The starting design is an antibody Fv modelled against YdeE, a putative transcriptional regulator from Paenibacillaceae. Every structure here is computed, and every statement about binding comes from a prediction rather than a measurement.

Starting design: VH: EVQLVQSGAEVKKPGASVKVSCKASGYTFTDYNTHWVRQAPGQGLEWIGGIYLHDDKPIYRRKFQGRVTMTADTSTSTVYMELSSLRSEDTAVYYCARIEYNAFAYWGQGTLVTVSS VL: DVQVTQSPSSLSASVGDRVTITCRSSQSVSFRHLLSFLSWYLHKPGKAPQLLIYETSNRASGVPDRFSGSGSGTDFTLTISSLQPEDFATYYCMQSLFGPRTFGQGTKVEIK

Target, possibly a single domain of the protein: MSSQSEVIKQAIPISRQELPELLFIGMIVNVTFKHGDFSRIGEVKEAFLRRRAEIQNVIDPDCFYAPWYSCEVMFTYFYCMQVSSLEHVPEGMMGFSVPAHMYLKVEYDGVSPWEPDPYGELQRYRDEHGLKEDPRGMVIEKYAFANEGREGRITIDIFAPIE

The predicted pose of the binder on its target:
């Protein structure tokens, strides 16, 4: 039996990156903090995974995206494909765009639950560099379909909007 | 003032069913969801499930699936939990609780259910 | 299911003491660094549980300011800055980010 008693914290790559306008088609879940139930977000993910083949004009077919935004009242989360056109939005889905914006990008590939927490590392980086999260932007998470279902691992790119 | 008032203690034999009521007052009943938690003697708190009034679909912890039914009567502002095929290990105090900010903000007084042969 | 483990299981303390209880979850209960869905409850025999802290550090209505919560990710702490006679009870933490909702095993705070 291994006596590994110490978890080694690894540096997470963080860089600045400008993204162009992105078009998305997918499924939305809204959860209010006071009355909602965050544990139900997974139901929308499962619906998206079943229905994603209905989405046309996909640019990045090996990956899905989860843009999100929150305010004091609620959290809004999407499971989406990046597309070249919003012309054909399936019933029960939403098409929308995210304007061009400057981001901090963090790439996490490691254990689940996270170690270190990539969102915590983004906050530390902003603090150290005098940067501020842009409350008018959306955070964009990017996942590869090939990495879904792996027990104990998570691979994710996170784009956090900055002013 | 928010209040949750539960039905009285019950003594049941193994194999029977029990239905516990939880009457809400002091708030708009349909704005909030009610969950159920129990505590067996000498044990900690255990979540059983909850009912979501706007979509009428309860969610149950897997170990109770098939034995528990949660319902609501909006005309009386009352939530019910029915547990069937009772076993001695179902002896516990059963609480209803209102969810707010994903926590159990308000609790009923508890209902002791004793299952004994 | 997400496992939630409290430490210690019990403790003895005197009125006026500072008491610290820890709670560790098997998965991070922090949602995107926005909030951590960890709450704390006080429970006395014969009474309903009482919410003390929600979302890691927010005191519920009517809860005295001697109760405070902190933490993130997997590690959380409830602190009672100056223990009062009415604070001798069993304390539970609960995570509510993942279904099923799960409680810690409890921490009994006893006099002396």
């Amino acid at each position: 039996m291994s006596s590994q008693s110490e978890v080694i914290k690894q540096a997470i790559p963080i860089s600045r990156q400008e993204l162009p306008e992105l078009l998305f088609i997918g499924m939305i879940v809204n959860v209010t903090f006071k009355h909602g139930d965050f544990s139900r977000i997974g139901e929308v993910k499962e619906a998206f995974l079943r229905r994603r083949a209905e989405i046309q004009n996909v640019i990045d077919p090996d990956c899905f995206y989860a843009p999100w935004y929150s305010c004091e009242v609620m959290f809004t989360y999407f499971y989406c494909m990046q597309v070249s056109s919003l012309e054909h939005v399936p019933e029960g889905m939403m098409g929308f765009s995210v304007p061009a914006h400057m981001y901090l990008k963090v790439e996490y590939d490691g254990v689940s639950p996270w170690e270190p927490d990539p969102y915590g590392e983004l906050q530390r980086y902003r603090d150290e560099h005098g940067l501020k999260e842009d409350p008018r932007g959306m955070v964009i998470e990017k996942y590869a379909f090939a990495n879904e279902g792996r027990e104990g691992r998570i691979t994710i790119d996170i784009f956090a909007p900055i002013e | 003032e928010v209040q949750l008032v539960q039905s009285g203690a019950e003594v049941k034999k193994p194999g029977a069913s029990v239905k516990v009521s939880c009457k809400a007052s002091g708030y708009t009943f349909t704005d909030y969801n009610t969950h159920w938690v129990r505590q067996a003697p000498g044990q900690g708190l255990e979540w059983i499930g909850g009912i979501y009034l706007h979509d009428d679909k309860p969610i149950y912890r897997r170990k109770f699936q098939g034995r528990v039914t949660m319902t609501a009567d909006t005309s009386t502002s009352t939530v019910y939990m029915e547990l069937s095929s009772l076993r001695s290990e179902d002896t516990a105090v059963y609480y209803c609780a209102r969810i707010e900010y994903n926590a159990f903000a308000y609790w009923g007084q508890g209902t002791l259910v004793t299952v004994s042969s | 299911d997400v496992q939630v483990t409290q430490s210690p299981s019990s403790l003895s303390a005197s009125v006026g003491d500072r008491v610290t209880i820890t709670c560790r979850s098997s998965q991070s209960v922090s949602f995107r660094h926005l909030l951590s869905f960890l709450s704390w409850y006080l429970h006395k025999p014969g009474k309903a549980p009482q919410l003390l802290i929600y979302e890691t550090s927010n005191r519920a209505s009517g809860v005295p300011d001697r109760f405070s919560g902190s933490g993130s990710g997997t590690d959380f702490t409830l602190t009672i800055s100056s223990l009062q006679p009415e604070d001798f009870a069993t304390y539970y933490c609960m995570q509510s980010l993942f279904g099923p909702r799960t409680f810690g095993q409890g921490t009994k705070v006893e006099i002396k």

Binder residues carry HC or LC for the heavy or light chain, and residues without a prefix belong to the target. Numbering runs sequentially along each chain, with no antibody scheme.

The Fv sits across a target loop, F33 to D37, and the helix that follows it. HC Y101 pairs its backbone with K34, HC E100 forms a salt bridge with that lysine, and HC D55 forms another with R40. CDR-L1 lies against an aromatic surface that includes F33, F38, W68 and F75, with LC R32 reaching E141.

Trial 1 makes the swap HC K57D in CDR-H2, where the lysine has no lasting contact with the target. Predicted affinity is about the same, and the starting design remains the baseline. The aspartate only grazes R40, probably too loosely for the opposite charges to matter.

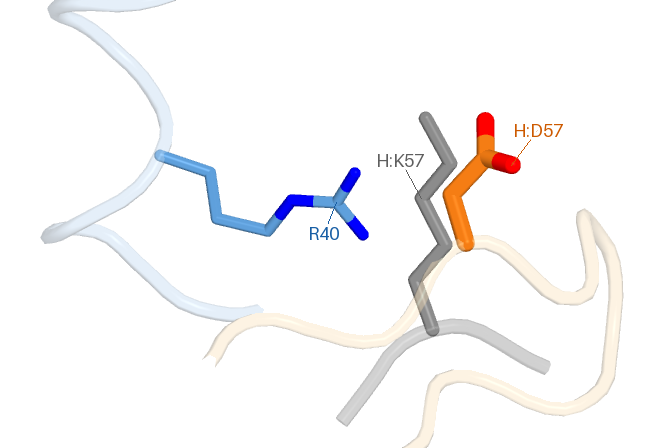
HC K57D beside target R40, with the old side chain gray, the new one orange and target residues blue. Throughout, dashed lines are the polar contacts of just the one model drawn; a bond that most other predictions lack is treated as absent in the text.

Trial 2 combines LC S30T, LC L35I and LC R101K. In CDR-L1, LC S30 has no stable partner and LC L35 rests on F33, while LC R101 in CDR-L3 forms a salt bridge with D37. Computed binding goes up, and all three swaps enter the baseline. The threonine still has no partner, the isoleucine still meets F33, and the lysine keeps the bridge. These contacts do not explain the gain, and no single swap can be credited.

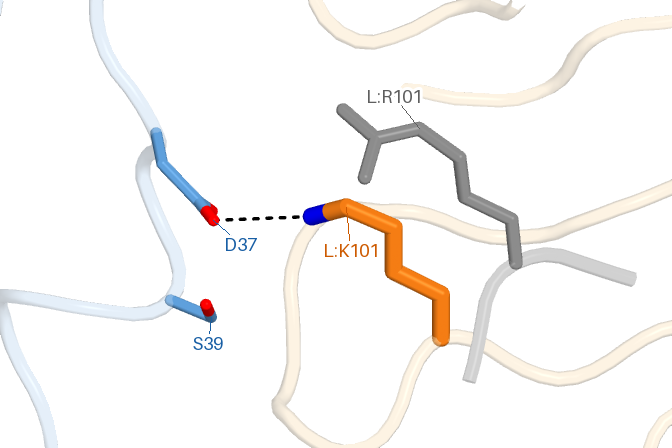
LC R101K with target D37 and S39.

Trial 3 tries LC L97I in CDR-L3, where the leucine lies against F38. The result is a predicted loss, so the leucine stays. The isoleucine only brushes F38 and S39, although LC H33 picks up D117. Branching closer to the backbone may leave the side chain less able to cover the F38 ring.

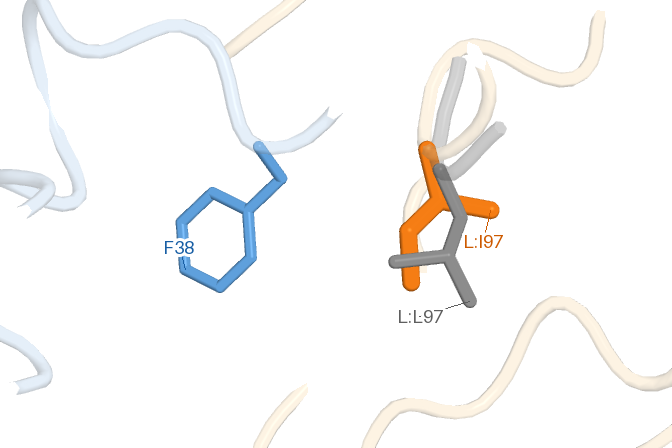
LC L97I next to target F38.

Trial 4 brings HC I99L to CDR-H3, at a position with no steady hold on the target. Predicted affinity is higher, and this becomes the baseline. The leucine settles against D37 and LC K101 gains a hydrogen bond to S39, while HC E100 loses its salt bridge to K34. Leucine carries its branch farther out, which plausibly lets it fit against the target loop.

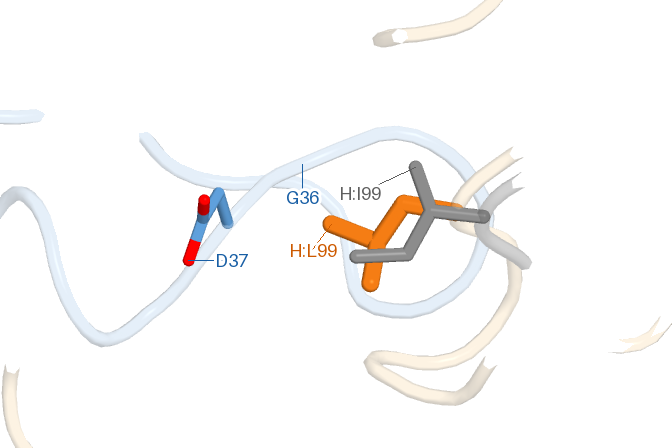
HC I99L with target G36 and D37.

Trial 5 is LC R32F in CDR-L1. The arginine lies against W68, Y119 and E141, hydrogen-bonds to Y77 and forms a salt bridge with E141. Computed binding goes down, and the swap is dropped. The phenylalanine touches W68, F75, Y77 and E141 but makes neither polar bond. HC Y52 also comes away from D37 and R40, and LC L34 from F75. Although lined with aromatics, this site appears to need a positive partner for its glutamate.

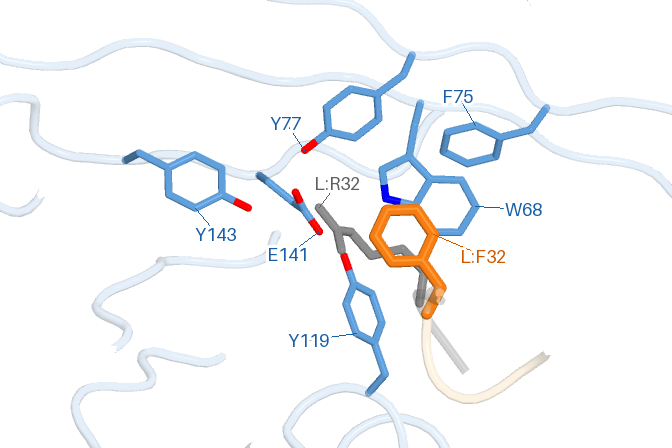
LC R32F among target W68, F75, Y77, Y119, E141 and Y143.

Trial 6 returns to the unengaged CDR-H2 lysine with HC K57Q. The prediction hardly moves, and the baseline stands. Like the aspartate before it, the glutamine just skims R40. Positive, negative and neutral residues fare alike here, suggesting that this side chain contributes little.

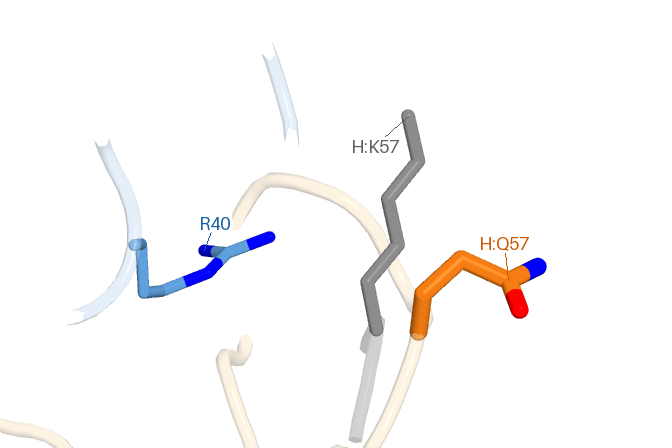
HC K57Q near target R40.

Trial 7 places LC G99Y in CDR-L3, where the glycine makes only glancing contact with S39. Computed binding is essentially level, and the glycine is kept. The tyrosine hydrogen-bonds to D37 and lies against D37, S39 and E43, while LC S96, LC L97 and LC F98 gain backbone hydrogen bonds to S39. The richer contacts do not account for the flat result, though the cost of fitting a large ring in place of glycine may offset them.

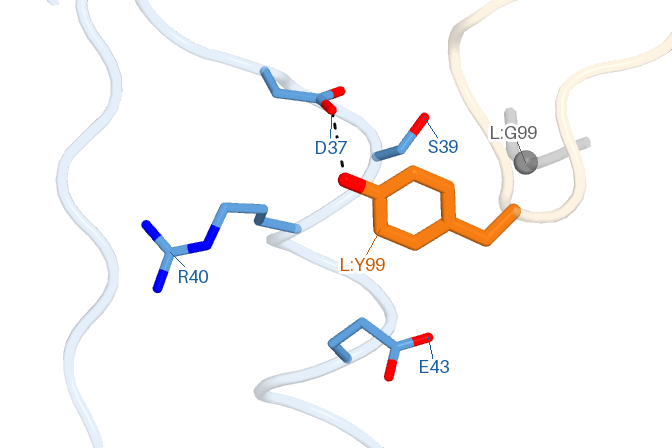
LC G99Y with target D37, S39, R40 and E43.

Trial 8 groups HC E100D, HC N102H and LC L97R. In the baseline, HC E100 leans on K34, HC N102 touches F38 and hydrogen-bonds to its backbone, and LC L97 now only brushes F38 and S39. There is no clear predicted gain or loss, and none of the three is carried forward. The histidine bonds to the backbone of F33, G36 and F38, and the arginine lies against F38, but the shorter aspartate scarcely reaches K34. Among the shifts in CDR-L1, LC R32 loses its hydrogen bond to Y77. Helpful and harmful changes may cancel, but the trial cannot separate them.

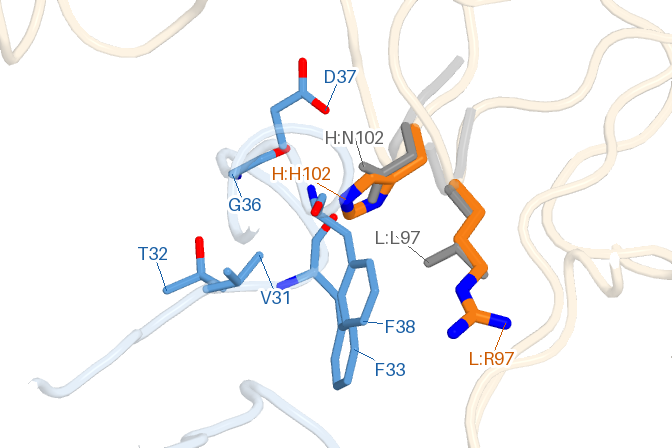
HC N102H and LC L97R with target residues including F33, G36, D37 and F38.

Trial 9 combines HC L99V, LC S96T and LC L97Y. HC L99 rests on D37, LC S96 grazes S39, and LC L97 lightly touches F38 and S39. Predicted affinity is far lower, and the baseline is unchanged. The valine has no steady contact, the threonine still grazes S39, and the tyrosine meets F38. LC L34 loses F75, while LC F31 gains Y77 and the HC E100 salt bridge to K34 returns. Valine branches near the backbone as isoleucine does, so its failure to reach D37 fits trial 4, but either LC swap could share in the large loss.

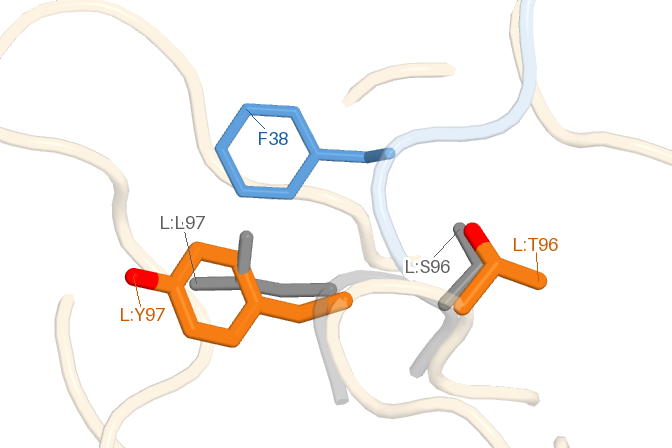
LC L97Y and LC S96T with target F38.

Trial 10 makes the swap LC S28R in CDR-L1, where the serine just reaches P113. Computed binding falls, so the serine remains. The arginine lies along P113, W114 and D117 and forms a salt bridge with D117. The contacts alone do not explain the loss. Possibly, ordering a long charged side chain and stripping away its water costs more than the bridge returns.

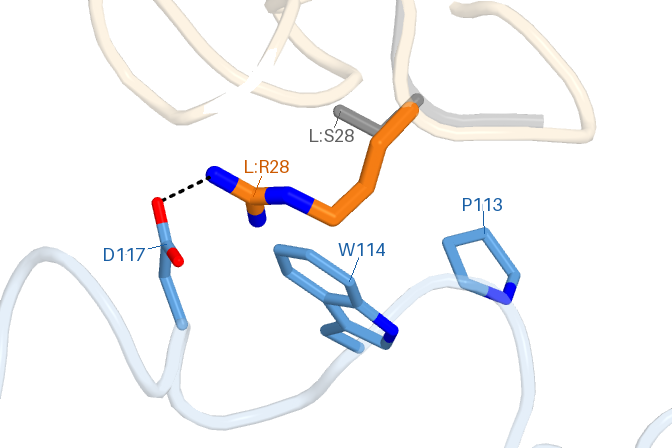
LC S28R with target P113, W114 and D117.

Trial 11 tries LC F31M, replacing a CDR-L1 ring that sits against F38, I41 and F75. This gives a predicted gain and a new baseline. The methionine keeps F38 and F75 and trades I41 for F33. The heavy chain adjusts too: HC N33 hydrogen-bonds to the H35 backbone, HC D55 presses against R40, and the HC K57 backbone bonds to R40, while HC Y52 leaves D37 and R40. A flexible hydrophobic chain may fit among the target's phenylalanines more easily than a rigid ring, letting the Fv seat differently.

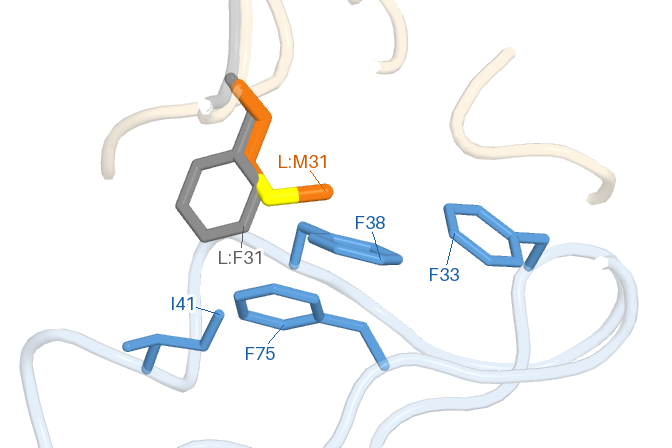
LC F31M among target F33, F38, I41 and F75.

Trial 12 is HC Y101T in CDR-H3. The tyrosine covers F33 and K34 and shares a backbone hydrogen bond with K34. Predicted affinity is lower, and the tyrosine is retained. The threonine preserves the contacts with K34 but misses F33, as does LC M31. The bonds from HC N33 to H35 and from HC K57 to R40 disappear, although HC Y52 returns to D37 and R40. Since the backbone pairing survives, the likely cause is the missing ring against F33.

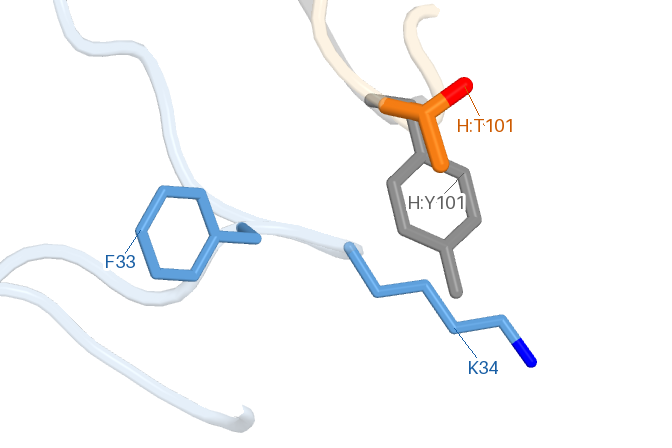
HC Y101T with target F33 and K34.

Trial 13 reverses a charge with HC E100R, where the glutamate lies against K34. Computed binding goes down, and the baseline holds. The arginine still touches K34, placing positive charges close together. HC N33 loses its bond to H35 and LC M31 loses F33, while LC L97 gains a backbone bond to S39. Repulsion from K34 is the probable reason, even though the baseline glutamate makes no salt bridge there.

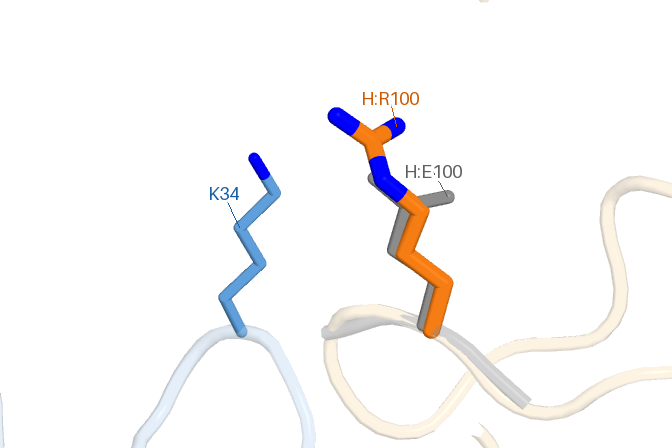
HC E100R beside target K34.

Trial 14 puts LC F37P in CDR-L1, where the phenylalanine contacts both F33 and F38. The outcome is a predicted loss, and the swap is set aside. The proline hardly reaches target F38, and again LC M31 loses F33 and HC N33 its bond to H35. New contacts from LC H33 to D117 and from LC I35 to F38 do not compensate. Removing the ring probably opens a gap in the hydrophobic cluster, and proline may also strain the loop.

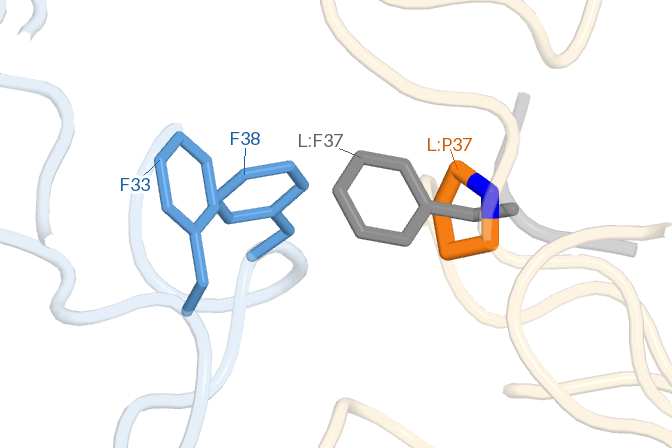
LC F37P with target F33 and F38.

The best design overall is the baseline from trial 11, carrying HC I99L, LC S30T, LC F31M, LC L35I and LC R101K. Its predicted affinity is far higher than that of the start, and its interface is modelled with confidence.

Final design: VH: EVQLVQSGAEVKKPGASVKVSCKASGYTFTDYNTHWVRQAPGQGLEWIGGIYLHDDKPIYRRKFQGRVTMTADTSTSTVYMELSSLRSEDTAVYYCARLEYNAFAYWGQGTLVTVSS VL: DVQVTQSPSSLSASVGDRVTITCRSSQSVTMRHLISFLSWYLHKPGKAPQLLIYETSNRASGVPDRFSGSGSGTDFTLTISSLQPEDFATYYCMQSLFGPKTFGQGTKVEIK

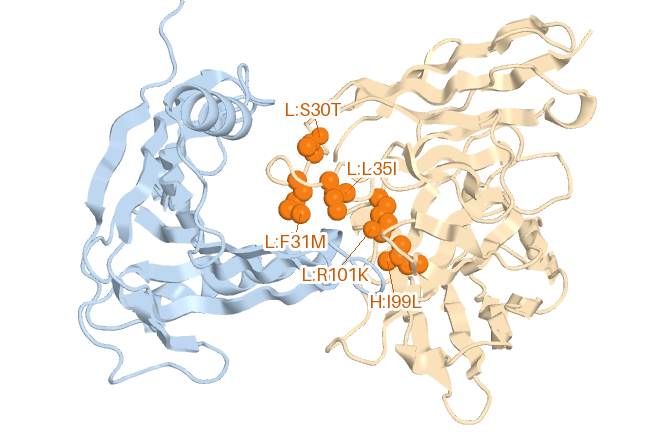
The whole final complex, with the target pale blue, the binder pale orange and the side chains that differ from the start as orange spheres.

The predictions favor a binder that covers target F33, F38 and F75 with well-fitted hydrophobic side chains: a flexible methionine at LC 31, aromatic rings at LC 37 and HC 101, and leucine rather than isoleucine at LC 97. Leucine is also preferred at HC 99, where it reaches D37. Around this core they favor complementary charges, with arginine at LC 32 for E141 and an acidic residue at HC 100 beside K34. The best design also pairs LC K101 with D37 and HC D55 with R40, though neither pairing is tested alone.

The changes to avoid, by these predictions, are shrinking the rings that meet F33, placing a positive charge beside K34, and leaving E141 without its charged partner. The side chain at HC 57 seems to matter little. Extra contacts from a larger residue bring no predicted gain at LC 99 and a predicted loss at LC 28, so a closer fit to the existing site appears to count for more than a wider one.